# Tuning an antibody against an Aha1-like protein from Stappiaceae

The target is the Activator of Hsp90 ATPase homologue 1/2-like C-terminal domain-containing protein from Stappiaceae: MSAVQIDLAKECQAPAEHLWDILVSPRLWWGEGVVLDPVSGGRFFEPWKDAAGEHHTHGRVLEIQAPNFLLLKWWDEGWSFETEVSFQISALKAGSHIRLVHSGWQAAPEAEQRDLIAAHRQGWSYHLENLVTFAGKN

The starting binder is an antibody Fv: VH: QVQLVQSGAEVKKPGASVKVSCKASGYTFTDHAMHWVRQAPGQGLEWMGRIKPKNGETKYAPRLQDRVTMTRDTSTSTVYMELSSLRSEDTAVYYCAREKLTTLDYWGQGTTVTVSS VL: DVVMTQSPLSLPVTLGQPASISCKSSQSLISPRKVTQLNWFQQRPGQSPRRLIYWATERTSGVPDRFSGSGSGTDFTLKISRVEAEDVGVYYCMQQVQDPITFGQGTRLEIK

The two are predicted to dock like this:
């Protein structure tokens, strides 16, 4: 079985350092209640709701090298497993490039992996587009 | 293999109640909400409500909330939908459907309930 | 309530030709986790509904690749690239972003 991961990339019109500053301030591009403490061991927290009720997503900064690299441990409340999300930013001649990888899905129950990956790919595609658009405009 | 097997057809008179069962197998029963959807003859689909088997928590469609009760028995992996004060317009096929990750991925075979005087 | 409006409601199609069904919602179907909560079901004559597409674009396992879903926000489309005899039935869109869960009126697909 091949490892399955989410692997997304976007270009941003803003310089890498500006994109980084927006990335680590998720209330600006993700949502008001989203928190990231951008230091090693810092916490990530996202409250969210759906028709079934209130939910929480948690993370922890495993590695951070401003302005280029952020690695988070990542899990939803109630999961019996954890995953990893990385962001890699690099400079371009005009602007910057960001790559997002969400991996570790093999730790999830096999029957759930495809749908979990598909749902999170949609979520990340939306958020990553918001990130690069917001950073490029502001 | 996920299966949802419903109880058999029912014929009822106006004013009576009906209780339809849906027995789940092939997955962890308490991990997934169960929905009920009905379909009157020649008509579309109408959501009736859902139940979370883990704690019994329910949410009902506002149009039905005074007459519908959903329950579950975790020891038999079965959900129940009871509709009271039956009227002729309650004649329909009643389906249970499993929720997984905010979508309805498996449906029962349907239970025909006929309300006639 | 979120109103789901399908068009057309009746869709006669020649075998082997493409078919397209529109579904429009009165509100955005994008969830807080930014998953589009639009589903397509097929109901063949005399059968239970069968999920074809979930989250607007994800094909259920075992559904032929001639079925595809597209759209986001409030405007969605189900396409069948080449209609086959087994595709006869009624197609429903459904939103699951907000209670009560609501369905489109259905589109009855028939072979001419």
């Amino acid at each position: 079985m091949s490892a399955v991961q989410i692997d997304l990339a976007k270009e941003c019109q803003a310089p890498a350092e500006h994109l980084w500053d927006i990335l680590v301030s998720p209330r600006l591009w993700w949502g008001e209640g989203v928190v990231l403490d951008p230091v090693s061991g810092g916490r990530f927290f996202e409250p969210w709701k759906d028709a079934a009720g209130e939910h929480h997503t948690h993370g922890r900064v495993l590695e951070i090298q401003a302005p280029n690299f952020l690695l988070l441990k990542w899990w939803d409340e109630g999961w019996s497993f954890e995953t990893e999300v990385s962001f890699q930013i690099s400079a371009l001649k005009a602007g910057s490039h960001i790559r997002l990888v969400h991996s570790g899905w093999q730790a999830a129950p096999e029957a759930e992996q495809r749908d979990l990956i598909a749902a999170h790919r949609q979520g990340w595609s939306y958020h990553l587009e918001n990130l690069v658009t917001f950073a490029g405009k502001n | 293999q996920v299966q949802l097997v419903q109880s058999g057809a029912e014929v009822k008179k106006p004013g009576a109640s009906v209780k339809v069962s849906c027995k789940a197998s092939g997955y962890t029963f308490t991990d997934h909400a169960m929905h009920w959807v009905r379909q009157a003859p020649g008509q579309g689909l109408e959501w009736m409500g859902r139940i979370k088997p883990k704690n019994g928590e329910t949410k009902y469609a506002p149009r039905l909330q005074d007459r519908v009760t959903m329950t579950r028995d975790t020891s038999t992996s079965t959900v129940y939908m009871e509709l009271s004060s039956l009227r002729s317009e309650d004649t329909a096929v009643y389906y249970c459907a499993r929720e997984k990750l905010t979508t309805l991925d498996y449906w029962g075979q349907g239970t025909t309930v006929t309300v006639s005087s | 309530d979120v109103v789901m409006t399908q068009s057309p409601l009746s869709l006669p199609v020649t075998l082997g030709q493409p078919a397209s069904i529109s579904c429009k919602s009165s509100q955005s179907l994008i969830s807080p986790r930014k998953v589009t909560q639009l589903n397509w079901f097929q109901q063949r004559p005399g059968q239970s509904p069968r999920r074809l597409i979930y989250w607007a674009t994800e094909r259920t396992s075992g559904v032929p690749d001639r079925f595809s879903g597209s759209g986001s926000g409030t405007d969605f489309t189900l396409k069948i690239s080449r209609v086959e005899a087994e595709d006869v039935g009624v197609y429903y869109c459904m939103q699951q972003v907000q209670d009560p869960i609501t369905f489109g009126q259905g589109t009855r697909l028939e072979i001419k």

All structures and binding effects described here are computed, and none has been measured. Numbering runs sequentially along each chain rather than following an antibody scheme. Antibody residues are marked heavy or light, and unmarked residues belong to the target.

The site has two parts. A helical stretch from A111 to H127 presents the charged R114 and D115, the small A118 and A119, and the rings of Y126 and H127. CDR-H3, CDR-L1 and CDR-L2 lie along it. Nearby, a strand carrying E46, W48 and K49 meets CDR-L1 and leads into a loop at A51 and A52, which meets CDR-H2.

Each mutant is built on the best design so far, called the template, and compared with it.

1. What does light P32Q do? The proline sits in CDR-L1 and rests against K49 on the target's strand. Result: the mutation is predicted to improve binding, and this mutant becomes the template. Glutamine keeps the K49 contact, reaches W48 and hydrogen bonds to the K49 backbone, which proline's side chain cannot do. That bond may outweigh the contacts lost elsewhere, including the one between light R33 and T57.

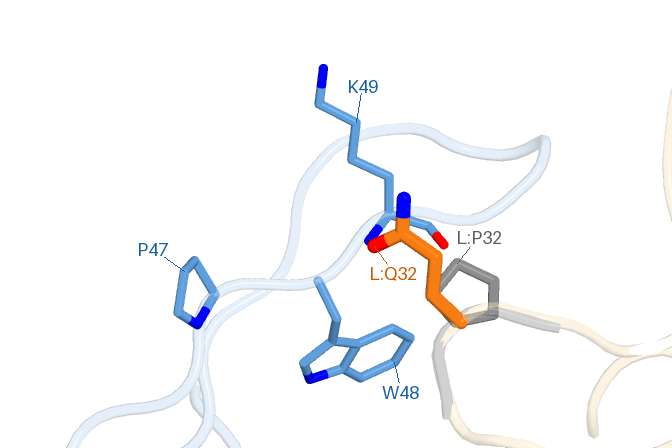
Light P32Q beside target P47, W48 and K49, with the old side chain in gray, the new one in orange and target residues in blue. Here and below, any dashes link polar atoms that lie close in one sampled model; the text follows the consensus of the predictions, so the two can differ.

2. How does heavy K100S/L101V fare? In CDR-H3, the lysine forms a salt bridge with D115 and a hydrogen bond to the A111 backbone, while the leucine lies against D115 and L116. Result: the pair is computed to be strongly unfavorable, so the template stays. Neither new residue holds a lasting contact with the target, although heavy T102 now meets D115. The shorter side chains probably cannot reach the helix, but the loss cannot be assigned to either alone.

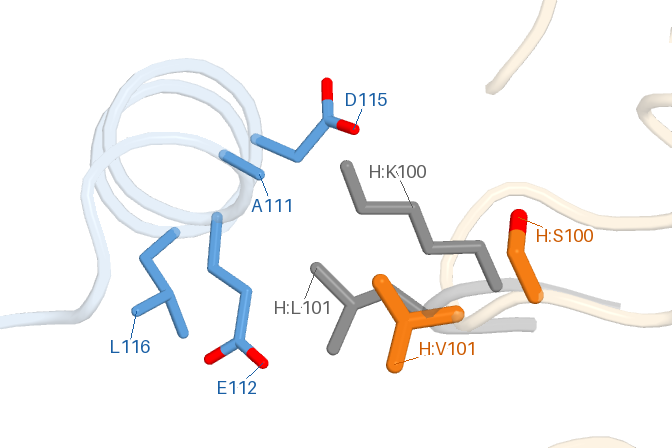
Heavy K100S/L101V with target A111, E112, D115 and L116.

3. What about heavy T102V/light R33K? The CDR-H3 threonine only grazes D50. The CDR-L1 arginine forms salt bridges with E46 and D76, leans on W48 and hydrogen bonds to H120. Result: binding is predicted to improve, and both mutations enter the template. Valine remains at the fringe of D50. Lysine keeps E46 and W48, gives up D76 and H120, and bonds to T57, while heavy K52 settles back against A52. Lysine may fit this acidic spot more comfortably, though neither mutation is tested separately.

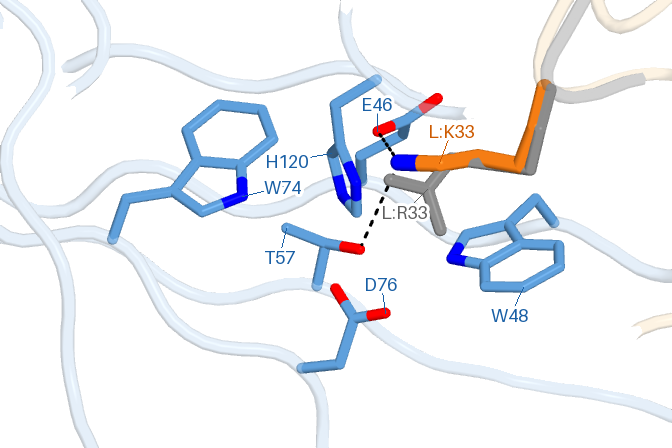
Light R33K among target E46, W48, T57, W74, D76 and H120.

4. What happens with light R59A/S61G? In CDR-L2, the arginine hydrogen bonds to R114 through its own backbone, and the serine just brushes the same residue. Result: the pair is computed to be roughly neutral and is not kept. Neither replacement stays in contact with the target, which suggests that this edge of the interface contributes little.

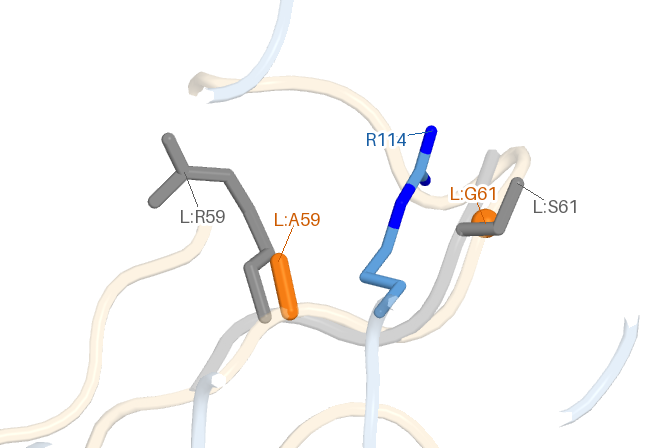
Light R59A/S61G next to target R114.

5. How does light Q32W compare? The template's glutamine lies against K49 and bonds to its backbone. Result: tryptophan is predicted to impair binding severely, and glutamine stays. The mutant cannot be placed reliably on the target, so its contacts are unknown. One plausible reading is that the large, rigid ring does not fit beside the strand.

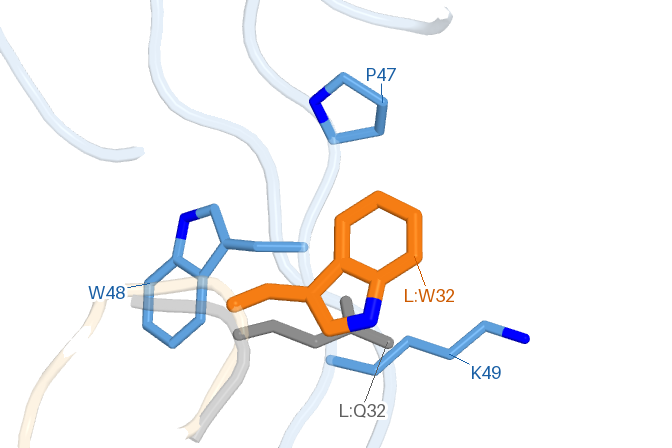
Light Q32W with target P47, W48 and K49.

6. What is the effect of light V35M? This CDR-L1 valine sits against A119 on the helix. Result: the mutation is computed to be highly unfavorable and is dropped. Methionine touches the same alanine, so the contacts do not explain the difference. A close approach to the helix may leave room for valine but not for a longer side chain.

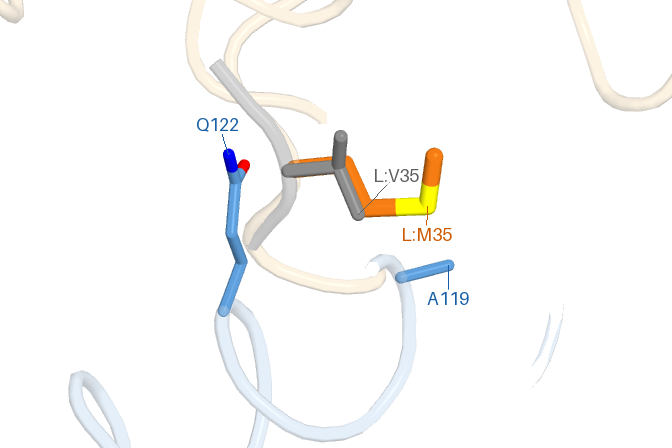
Light V35M beside target A119 and Q122.

7. What does light D99L change? The aspartate, in CDR-L3, has no persistent contact with the target. Result: leucine is predicted to improve binding greatly and joins the template. It nestles against A51 in the target's loop. Elsewhere, light K33 adds close contact with E46, and heavy K52 no longer rests against A52. The likely reason for the gain is that a nonpolar side chain can cover alanine's methyl group, whereas a carboxylate is costly to pull out of water without a partner.

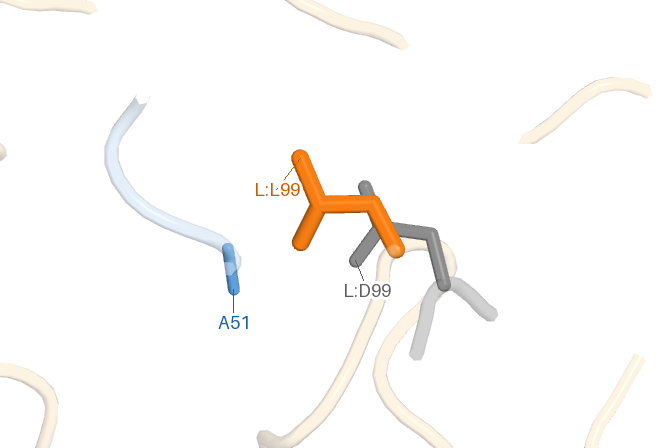
Light D99L next to target A51.

8. How does light K34Q fare? This CDR-L1 lysine lies across Y126 and H127. Result: the change is computed to be strongly unfavorable, and lysine is retained. Glutamine touches both rings and G123 as well, so lost contacts are not the explanation. Lysine's positive charge or longer hydrocarbon stem may suit this aromatic patch better than an amide does.

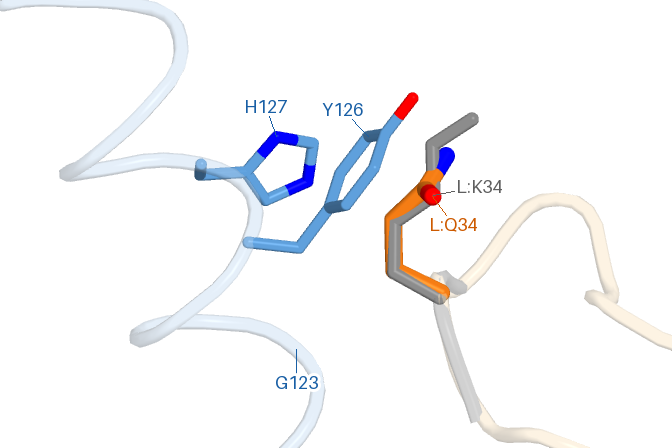
Light K34Q with target G123, Y126 and H127.

9. What follows from light Y54A? This framework tyrosine, just before CDR-L2, presses against D115 and hydrogen bonds to it. Result: alanine is predicted to impair binding, leaving the template unchanged. It no longer reaches the target, and closer contact between heavy K100 and D115 apparently does not compensate. The cost could come from losing the ring, the hydroxyl or both.

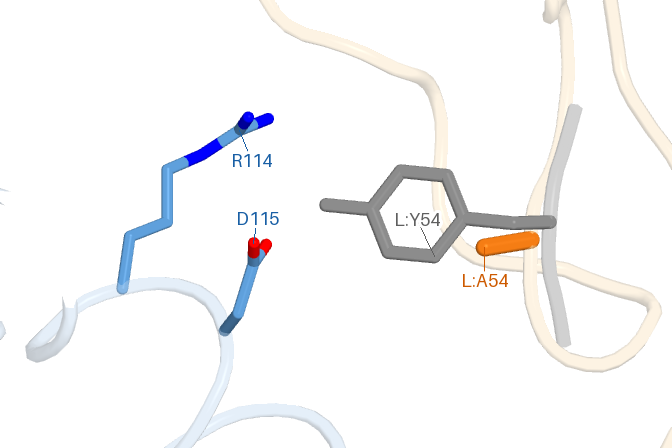
Light Y54A beside target R114 and D115.

10. What about heavy K52T/light Y54V? The CDR-H2 lysine bonds to the A52 backbone, and the tyrosine covers and bonds to D115. Result: the combination is computed to be very unfavorable and is set aside. Both positions lose touch with the target, and heavy K100 loses its salt bridge to D115. Heavy R50 and light V97 pick up contacts on the A51 loop. Valine is probably a poor substitute for the ring, but the heavy mutation may share the cost.

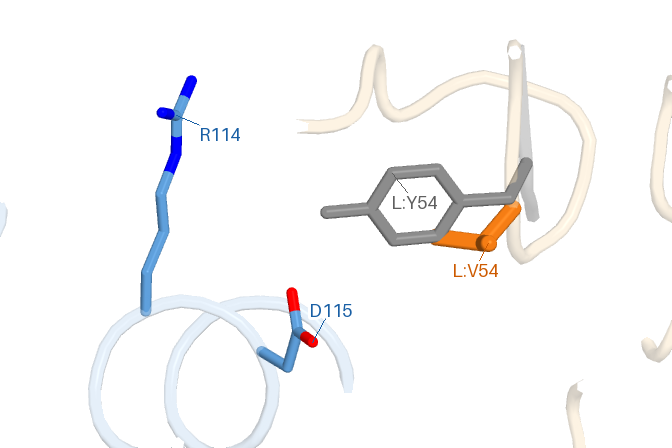
Light Y54V with target R114 and D115.

11. What does light Q32E do? The glutamine, which contacts K49 and bonds to its backbone, is exchanged for an acid of similar shape. Result: predicted binding is essentially unchanged, and the template keeps glutamine. Glutamate makes the same contacts and forms no salt bridge with K49. The backbone hydrogen bond therefore seems to matter more here than charge.

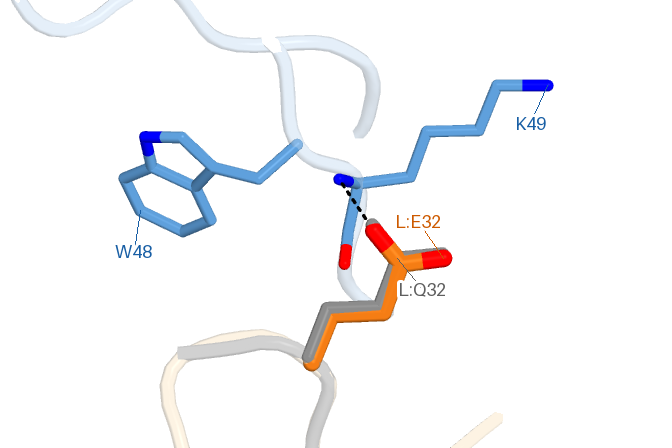
Light Q32E beside target W48 and K49.

12. How does heavy L101M/light Y54F compare? The leucine rests on D115 and L116, and the tyrosine both touches and hydrogen bonds to D115. Result: the pair is computed to be about neutral and is not adopted. Methionine covers the same residues as leucine. Phenylalanine stays against D115 without the hydrogen bond, and the heavy K100 salt bridge also disappears. Unless the mutations offset each other, covering this part of the helix appears more important than those polar bonds.

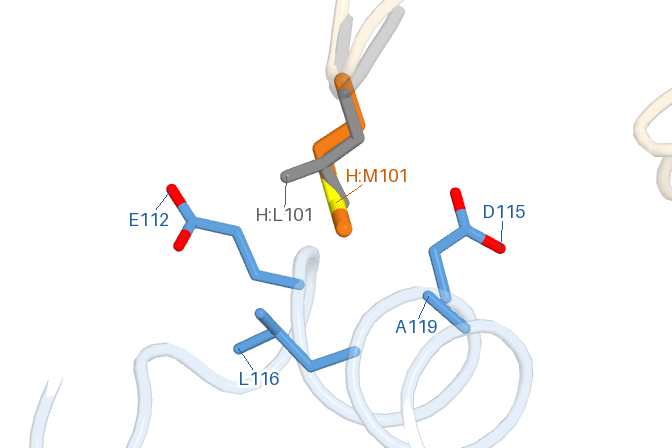
Heavy L101M among target E112, D115, L116 and A119.

13. What happens with light Q32D? Here a shorter acid replaces the glutamine that lies on K49 and bonds to its backbone. Result: binding is predicted to stay about level, so glutamine remains. Aspartate leans on W48 instead of K49 but preserves the backbone bond. Glutamine, glutamate and aspartate all share that bond, which probably explains their similar standing.

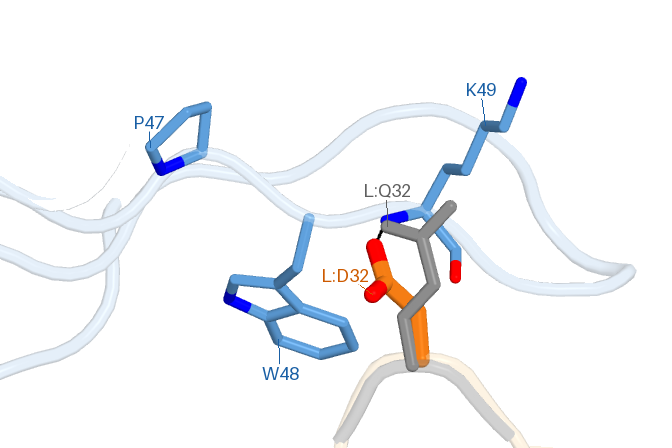
Light Q32D with target P47, W48 and K49.

14. What is the effect of light Q98T? This CDR-L3 glutamine makes only glancing contact with A51. Result: the mutation is computed to make little difference and is not carried forward. Threonine is just as peripheral, so the side chain at this position probably does little at the interface.

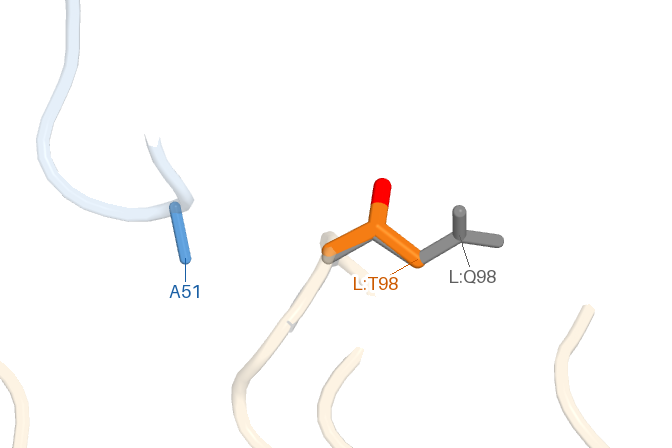
Light Q98T next to target A51.

15. How does heavy K100Y/light K34L fare? The heavy lysine pairs with D115 and bonds to the A111 backbone, while the light lysine lies over Y126 and H127. Result: together the mutations are predicted to impair binding sharply, and both lysines stay. Tyrosine rests against E112 and D115 without the polar bonds, and leucine touches G123, Y126 and H127. Nearby, light Q32 shifts from K49 to W48. Losing positive charge may be the cost, as in mutants 2 and 8, though this pair does not separate the two positions.

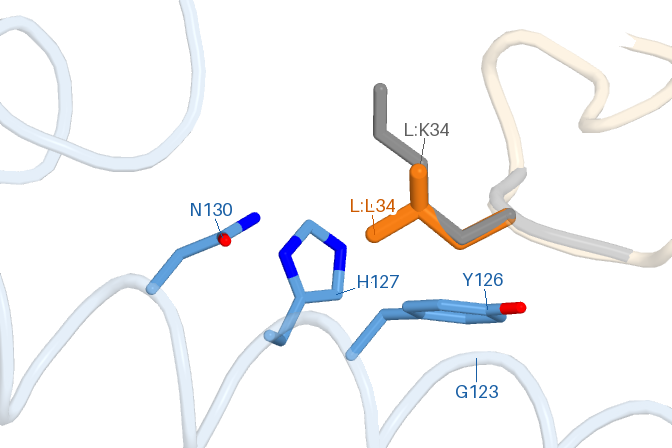
Light K34L beside target G123, Y126, H127 and N130.

16. What does light K33Y do? The lysine lies against E46 and W48, forms a salt bridge with E46 and hydrogen bonds to T57. Result: tyrosine is computed to be strongly unfavorable, and the template stands. No trustworthy bound arrangement emerges, so new contacts cannot be described. A bulky neutral ring presumably suits this spot poorly, since both residues accommodated here, arginine and lysine, are flexible and positive.

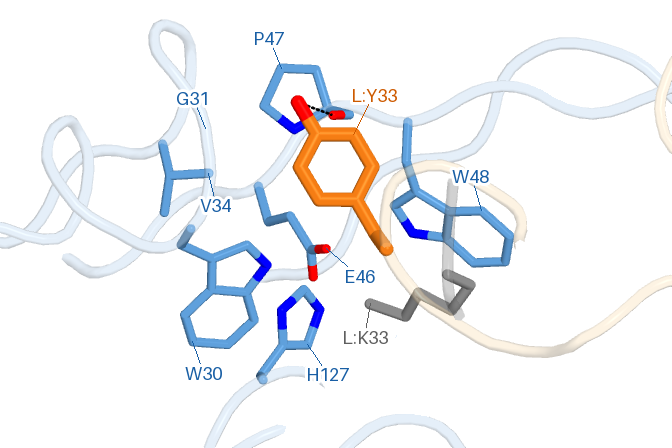
Light K33Y among target W30, G31, V34, E46, P47, W48 and H127.

The best design in the series is mutant 7, which carries heavy T102V and light P32Q/R33K/D99L. It is predicted to bind far better than the starting antibody, and its interface is modelled with confidence.

Its sequence is: VH: QVQLVQSGAEVKKPGASVKVSCKASGYTFTDHAMHWVRQAPGQGLEWMGRIKPKNGETKYAPRLQDRVTMTRDTSTSTVYMELSSLRSEDTAVYYCAREKLVTLDYWGQGTTVTVSS VL: DVVMTQSPLSLPVTLGQPASISCKSSQSLISQKKVTQLNWFQQRPGQSPRRLIYWATERTSGVPDRFSGSGSGTDFTLKISRVEAEDVGVYYCMQQVQLPITFGQGTRLEIK

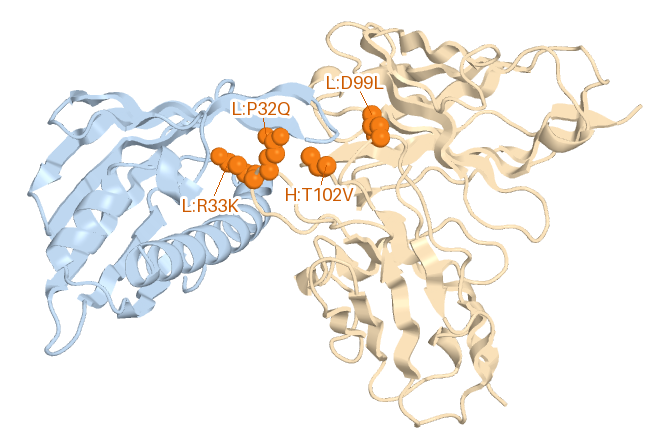
The whole final complex, with the target in pale blue, the antibody in pale orange and the side chains that differ from the start as orange spheres.

Along the target's strand and loop, the predictions favor a modest polar side chain at light 32 that can bond to the K49 backbone, with glutamine, glutamate and aspartate about equal. They favor a flexible positive residue at light 33, facing E46 and W48, where lysine ranks best in the company of heavy T102V. At light 99 they strongly prefer nonpolar leucine to aspartate against A51.

Along the helix, they favor lysine at light 34 over Y126 and H127, compact valine at light 35 against A119, and an aromatic ring at light 54 against D115. Lysine at heavy 100 and a long nonpolar residue at heavy 101 also appear preferred, though that evidence comes only from paired mutations. Light W55 covers D115, A118 and A119 but is never varied, while light 59, 61 and 98 tolerate the changes tried.

The predictions argue against large rings at light 32 and 33, a longer side chain at light 35, trimming the residues around D115, and neutral replacements for light K34. Merely touching the same target residues is not enough, since light V35M and light K34Q both keep their contacts and are still predicted to bind far more weakly.